# A minibinder against a Chloroflexus rRNA methyltransferase

The binder covered a patch of helices and loops on the 16S rRNA (guanine(1405)-N(7))-methyltransferase from Chloroflexus, where leucine, methionine and tyrosine side chains lay among charged ones. All structures and binding outcomes described here were computed predictions, and none was measured in an experiment.

Target sequence: MTNCETQLAELVAAVQTSARYRTIDRQLVERVGREALSRYPSLKAAIKATKSQLHQMIGAYAERTPPYDQWLAELQQAPDVASRKVICQRLLASHASTRERLAVLDRLYPACLGDQPPQRILDLGCGFNPLAVPWMNVPATTFYAAYDIDTALCSFVGAVLPLLGVQGSADVCDLVTGPPPVAADVALVLKVIPLLEQQRRGAGADLLRAIQAPRLVVSFPTRSLGGRNVGMLETYRRYMTTLAATEGWSPHEIVLPGELVFIIRR

Starting binder, 84 residues: SKEEVVEKFGSSEEEFEELVMRFKNFLGKENVEVDEDGQISIKIDGERIPLSGHEEERLEEVLVRKMLEGDEEAFEELKRELLR

This is the structural model for those sequences.
């Protein structure tokens, strides 16, 4: 093992002493850690930088792992689909990024998924969005493939999807390195691109080019600092329209109170 | 206080903490300070500058422009305005 590989192993072990980061995909931690080791003069500084990057990826307000076992038990014990939907609504409300969508869920997903029910949906960087499946009005034969970086989240989502009336799976994927190598009818990329671009400029565009789906639903957070941020909205709009023009894609914009959504056909 | 932060920004405590973390990642954690009342200050050229809500919004915009477009000039312009 080289000196660099020894330092990387020590860095990963140090990062994993924190329960919050212990469930993050090891290969992603290694990628971020390797980059930090190349940039910082000491192992201690590289460990701090790695933790800072991981914290930003999982959200500043997510200081503890959600009680996934408790949430799953509630959904398993619910007597019917309507009761599970009520539980999903409460869980979506517990997180700011999904709370904002609650008012528009039943209008948003029909617009995003198209006229014909998809056979396969990719949810890339899924977070809690799979809890919104009850509002997507897809048939039981739809396969919902969710991806994120946290193994605990993925285990929870994988167990929940059948309870919500779809076939599905959830696995870890480091989207900076590329999408999962599977084709689908629709790919959801919700509030993900800024996190990738922060890690490497161009990573978001590379992801969108590599996804094997004719329809993309891409969104950006536009609420910050207590309200609308017009400069952020204009910057994201310019980013997507420039990329779409370069690639020959057909973007359709939907403006929500705290989110800018693009439905891409290609 | 956390409640004061929510009222000031019309946002949740979660959103404020994300903003602070983005500023720390962008500027270096030693260059960003948050006091007990939720006031954000940044350090530029050895000077500690408290940010107004408008200045926080502008800093967030220039962070996004640097991230997506490589626009270093937008940040340098903001620095000159803040040091004025």
């Amino acid at each position: 093992m080289t000196n660099c590989e020894t330092q990387l192993a020590e860095l990963v072990a140090a990062v994993q002493t924190s329960a919050r980061y212990r469930t993050i995909d090891r290969q992603l931690v290694e990628r971020v850690g390797r980059e930090a080791l190349s940039r910082y003069p000491s192992l201690k500084a590289a460990i701090k930088a790695t933790k800072s990057q991981l914290h930003q990826m999982i959200g500043a307000y997510a200081e503890r792992t959600p009680p996934y076992d408790q949430w799953l038990a509630e959904l398993q014990q619910a007597p019917d689909v309507a009761s599970r939907k009520v539980i999903c609504q409460r869980l979506l409300a517990s997180h700011a990024s999904t709370r904002e969508r609650l008012a528009v869920l039943d209008r948003l997903y029909p617009a995003c998924l198209g006229d014909q029910p998809p056979q396969r949906i990719l949810d890339l960087g899924c977070g809690f969005n799979p809890l919104a499946v009850p509002w997507m009005n897809v048939p039981a034969t739809t396969f919902y493939a969710a991806y994120d970086i946290d193994t605990a989240l993925c285990s929870f989502v994988g167990a929940v999807l059948p309870l919500l009336g779809v076939q599905g799976s959830a696995d870890v994927c480091d989207l900076v390195t590329g999408p999962p190598p599977v084709a689908a009818d629709v790919a959801l990329v919700l509030k993900v691109i800024p996190l990738l671009e922060q890690q490497r400029r161009g990573a978001g565009a590379d992801l969108l080019r590599a996804i094997q789906a004719p329809r993309l639903v891409v969104s950006f957070p536009t609420r910050s600092l207590g309200g609308r941020n017009v400069g952020m909205l204009e910057t994201y709009r310019r980013y997507m329209t420039t990329l779409a023009a370069t690639e020959g894609w057909s973007p359709h914009e939907i403006v929500l109170p705290g989110e800018l959504v693009f439905i891409i056909r290609r | 206080s956390k409640e004061e932060v929510v009222e000031k920004f019309g946002s949740s405590e979660e959103e404020f903490e994300e903003l602070v973390m983005r500023f720390k990642n962008f500027l270096g954690k030693e260059n960003v300070e948050v006091d007990e009342d939720g006031q954000i200050s940044i350090k530029i050229d050895g000077e500690r500058i408290p940010l107004s809500g408008h200045e926080e919004e502008r800093l967030e915009e220039v962070l996004v422009r640097k991230m997506l477009e490589g626009d270093e000039e937008a940040f340098e312009e903001l620095k000159r305005e803040l040091l004025r």

At the start, binder helix 2 met target H55, Q56 and L225, while binder helix 3 ran along target G231 to Y239 and reached P194, E197 and Q198. Every mutation below was in the binder. Each mutant was made from, and compared with, the best design up to that point, called the template.

## Helix 3 and the loop beyond it

The predicted grip of the L63R mutant on the target loosened. Binder L63 had made no consistent target contact, and the mutant could not be placed reliably on the target, so the contacts did not explain the loss. The starting design remained the template.

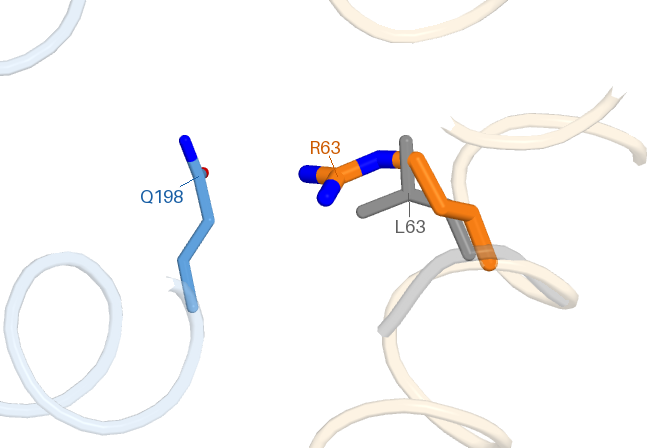
Binder mutation L63R near target Q198, with the old side chain gray, the new one orange and the target blue. Here and below, any dashes link polar atoms that lie close in one sampled model; the description keeps to bonds found in a majority of the models.

For E60L+M67N, the computed binding outlook was strongly negative. Binder E60 had rested against target M232, and binder M67 against target P194, E197 and Q198. One mutation removed a charge and the other exchanged a long nonpolar side chain for a short amide. No dependable complex emerged, and this mutant could not separate their effects. Both were discarded.

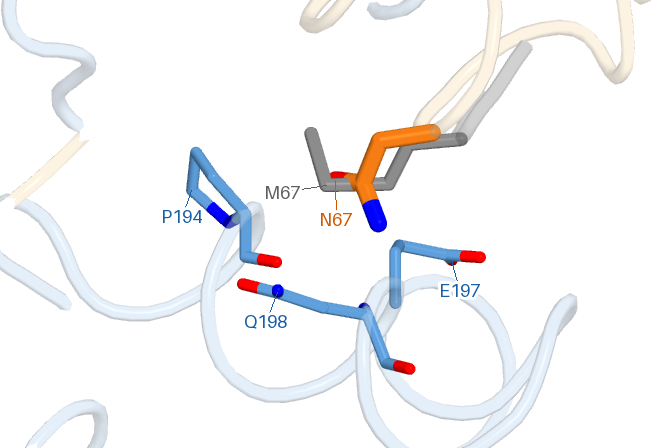
Binder mutation M67N beside target P194, E197 and Q198.

E60L alone was predicted to bind far less tightly than the template, and was dropped. Its placement was also uncertain. Leucine might seem a natural partner for target M232, but glutamate can pack through its methylene groups while offering a polar tip, and the site probably needed that combination. Because E60L was so damaging by itself, the effect of M67N stayed unknown.

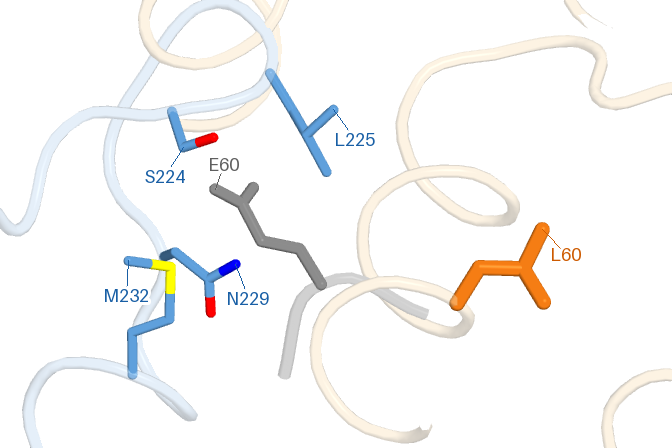
E60L, overlaid on the template's pose, near target S224, L225, N229 and M232.

The model suggested that E56R greatly enhanced recognition of the target. Binder E56 had only grazed target L225, whereas arginine packed against it. Its longer aliphatic stem plausibly covered the leucine better, although reversing a charge on this acidic helix may also have mattered. E56R entered the template.

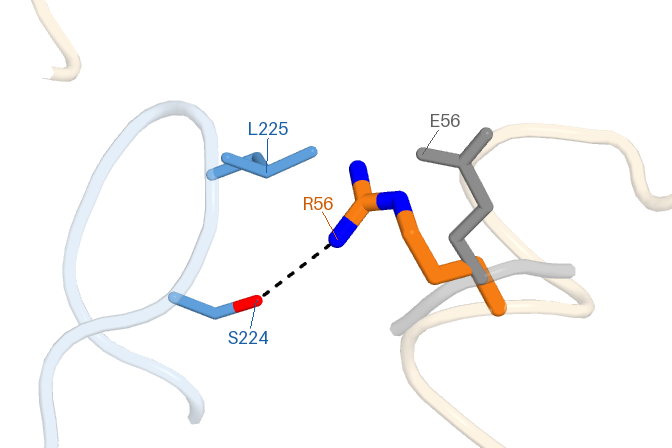
Binder mutation E56R beside target S224 and L225.

With L68D+G70Y installed, the design was expected to be a far inferior binder. Binder L68 had nestled against target E197, Y236 and Y239, while binder G70 skimmed target R201. The mutant had no trustworthy placement. Aspartate probably sacrificed nonpolar packing and brought a negative charge toward target E197, but replacing a flexible loop glycine could also have hurt. Neither mutation was kept.

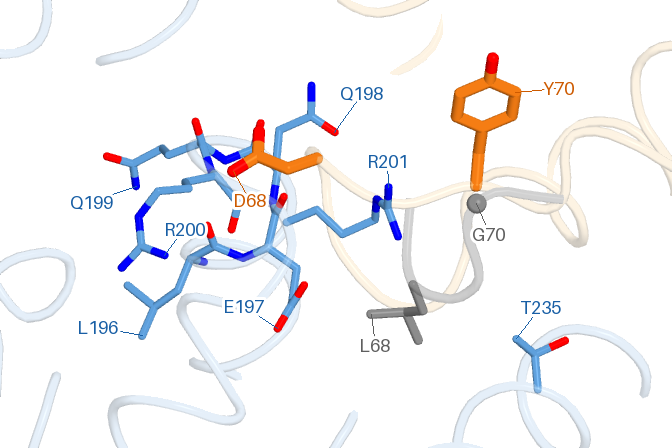
L68D+G70Y, overlaid on the template's pose, near target E197, Q198, R201 and T235.

## Helices 1 and 2

The modelled grip of the M21E mutant weakened, so methionine stayed. Both side chains lay against target H55, leaving no lost contact to account for the result. One possibility was that a carboxylate paid more than methionine did for being partly shielded from water.

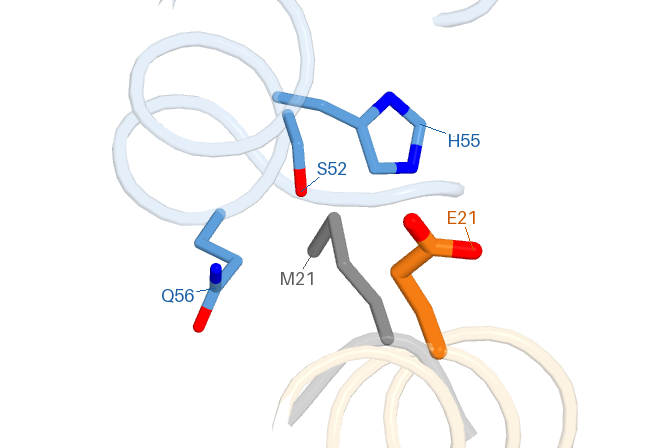
Binder mutation M21E beside target S52, H55 and Q56.

The predicted binding outlook for F9L was positive. In helix 1, binder F9 had only brushed target G226, but leucine fitted against both L225 and G226. Binder G10 also gained a backbone hydrogen bond to target R223, and binder E18 settled against target A60. The smaller side chain may have let the neighbouring stretch of binder seat better. F9L joined E56R in the template.

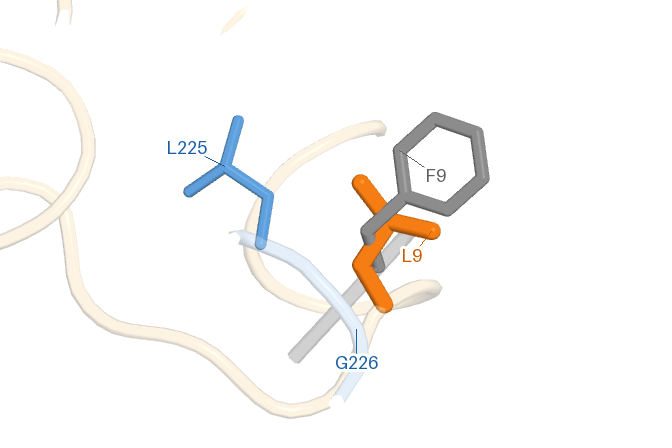
Binder mutation F9L beside target L225 and G226.

## Helix 3 and the C-terminus

The E61M mutant was computed to bind much less tightly than the template, and was set aside. Methionine lay against target G231 just as glutamate had, but the adjacent binder E60 lost a hydrogen bond to target N229. Keeping the local packing was apparently insufficient, perhaps because the polar contacts beside it were disturbed.

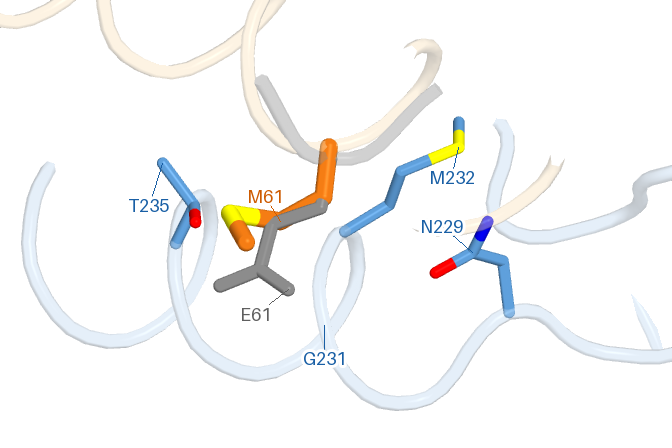
Binder mutation E61M near target N229, G231, M232 and T235.

The model suggested that R84S left recognition of the target essentially unchanged. Neither residue made a lasting target contact from the binder's C-terminus, which probably explained the tolerance for a change in both size and charge. The template kept R84.

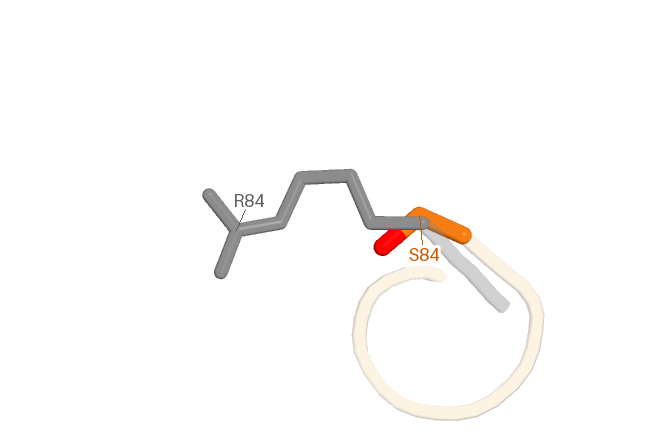
Binder mutation R84S, with no target residue close enough to draw.

## Contacts around target A60 and H55

With L9Y+E14W installed, the design was predicted to be an inferior binder. Binder Y9 still met target L225 and formed a backbone-to-backbone hydrogen bond with target G226. In helix 2, W14 retained packing on target A60 but could not replace glutamate's salt bridge to target R99. Binder G10, E18 and E60 also lost their respective contacts with target R223, A60 and N229. The missing charge pair was a plausible cost, though neither mutation was isolated. The template stood.

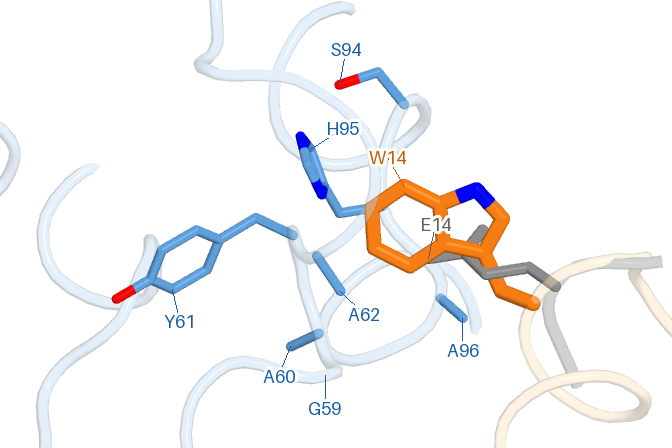
Binder mutation E14W near target A60, H95 and A96.

The predicted grip of M21N+K66Y neither tightened nor loosened appreciably. Binder N21 stayed against target H55, hydrogen-bonded to it, and added a backbone hydrogen bond to target Q56. In helix 3, Y66 made a backbone hydrogen bond to target R201, which lysine had scarcely reached. Meanwhile, binder N25 lost its hydrogen bonds to target S52 and Q56. Gains and losses may have cancelled, and the pair was not adopted.

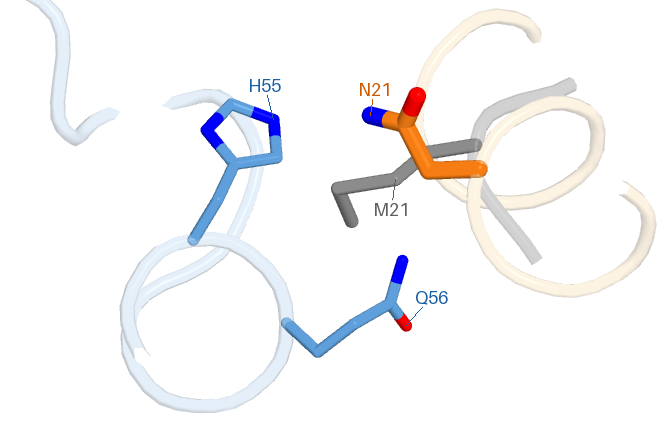
Binder mutation M21N beside target H55 and Q56.

## Around the target loop from R223 to N229

For E57Y, the modelled binding outlook was negative. On helix 3, tyrosine preserved the backbone hydrogen bond to target N229, packed against S224 and N229, and hydrogen-bonded to the target backbone at L225 and G227. Elsewhere, binder E18 lost a hydrogen bond to the backbone of target A60. Accommodating the ring may have shifted the binder at a cost that outweighed the local gains. E57 stayed.

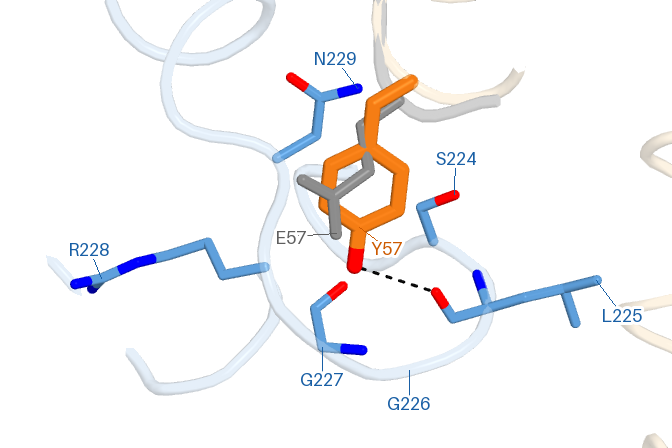
Binder mutation E57Y beside target residues S224 to N229.

L9F+E57G was predicted to bind less tightly than the template, and was not kept. Binder F9 maintained packing with target L225 and G226 and added a hydrogen bond between its backbone and that of G226. Binder G57 retained the backbone bond to target N229. As with L9Y+E14W, however, binder G10, E18 and E60 lost contacts with target R223, A60 and N229. An aromatic residue at position 9 may have altered the seating, while glycine could have destabilized helix 3.

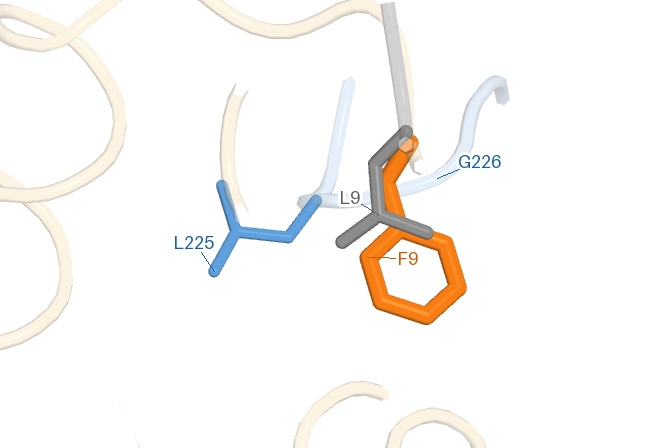
Binder mutation L9F beside target L225 and G226.

The model suggested that L9A+E69P severely hindered recognition. Binder A9 no longer held any steady target contact. At the end of helix 3, P69 gave up glutamate's salt bridge to target R238 and only skimmed R201. Binder G10, S11 and E14 lost their bonds to target R223, G226 and R99. Binder D71 and E72 formed new salt bridges with target R238 and R201, while binder K29 approached the similarly charged target K48. This looked like a broad rearrangement, which either mutation could have caused. Both were discarded.

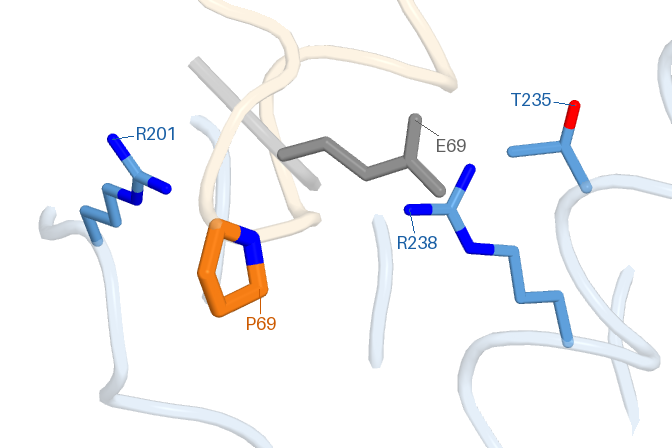
Binder mutation E69P near target R201, T235 and R238.

## Contacts around target L225 and Q198

With V6L+L63R installed, the design was expected to be a superior binder, and it became the template. Neither original residue had consistently touched the target. Now L6, in binder helix 1, brushed target L225, and R63, in helix 3, brushed target Q56 and Q198. Binder L9 lost its packing with target L225, and binder N25 and E60 lost hydrogen bonds to target S52 and N229, so the contacts did not readily explain the gain. L63R alone had fared worse in the starting design; the difference could have come from V6L, the intervening mutations, or their combination.

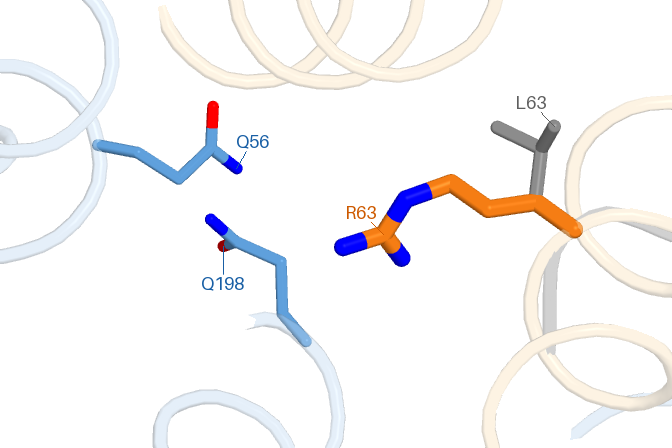
Binder mutation L63R near target Q56 and Q198.

The computed grip of the E15Q mutant loosened sharply. In helix 2, binder E15 had sat near the negative target E100 while forming a salt bridge with target R223. Glutamine removed the repulsion but merely packed against R223. Binder S11 and E60 lost hydrogen bonds to target G226 and S224, although binder L9 regained target L225. The salt bridge was probably worth more than the repulsion cost, and E15 stayed.

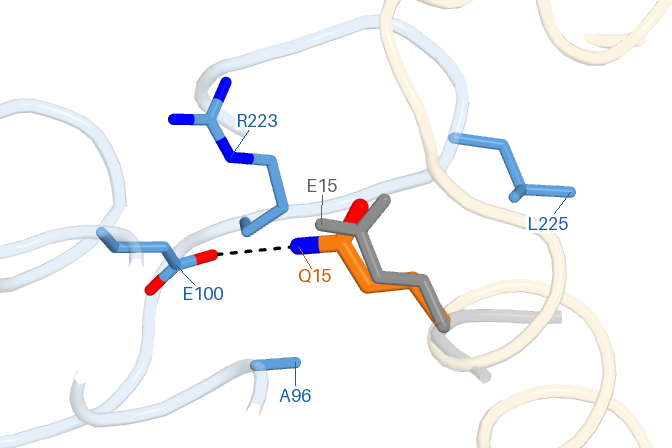
Binder mutation E15Q near target A96, E100, R223 and L225.

The predicted binding outlook for M67L was neutral. Leucine occupied methionine's place against target P194, E197 and Q198, and binder E69 gained packing with target T235. A nonpolar side chain of similar size seemed to serve equally well on this part of helix 3. The template kept M67.

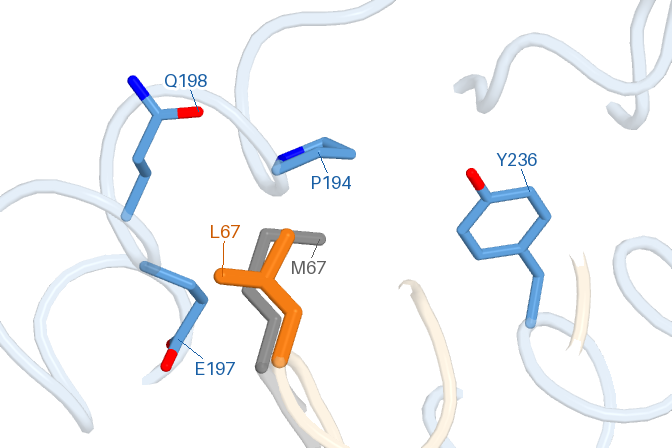
Binder mutation M67L beside target P194, E197, Q198 and Y236.

## The whole interface

The best design was V6L+F9L+E56R+L63R, predicted to bind far better than the start.

Its sequence was: SKEEVLEKLGSSEEEFEELVMRFKNFLGKENVEVDEDGQISIKIDGERIPLSGHERERLEEVRVRKMLEGDEEAFEELKRELLR

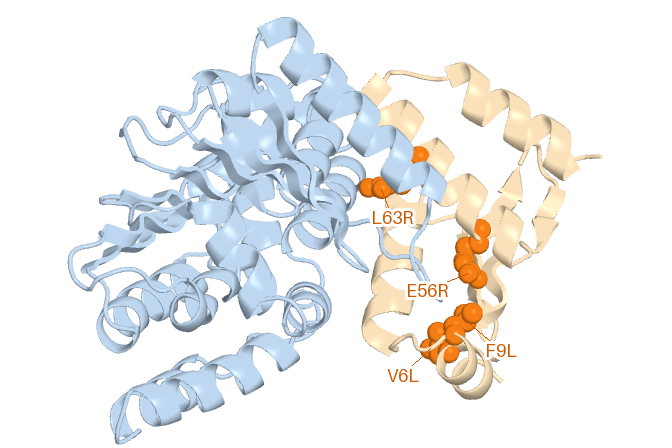
The final complex, with the target pale blue, the binder pale orange and the side chains changed from the start as orange spheres.

The predictions favored a binder that surrounded target L225 and its loop. Binder S11, F16, L19 and R56 covered that leucine, with arginine much preferred to glutamate at position 56. Beside target G226, leucine served better than phenylalanine at binder position 9. Binder L6 and R63 were supported only as a pair.

Along helix 3, the favored design placed nonpolar V64, M67 and L68 against the target surface formed by P194, E197, M232, Y236 and Y239, with methionine or leucine acceptable at 67. The predictions also favored glutamate at binder positions 15, 60 and 61, facing target R223, S224 and G231 respectively. Binder E14 and E69 paired with target R99 and R238, although the evidence for keeping them came only from double mutants.

The changes to avoid, by these predictions, were neutral replacements for those glutamates, glutamate at binder position 21, tyrosine at 57 and, less certainly, aspartate at 68 or glycine and proline within helix 3. Extra local contacts were a poor guide when contacts elsewhere along the interface were lost.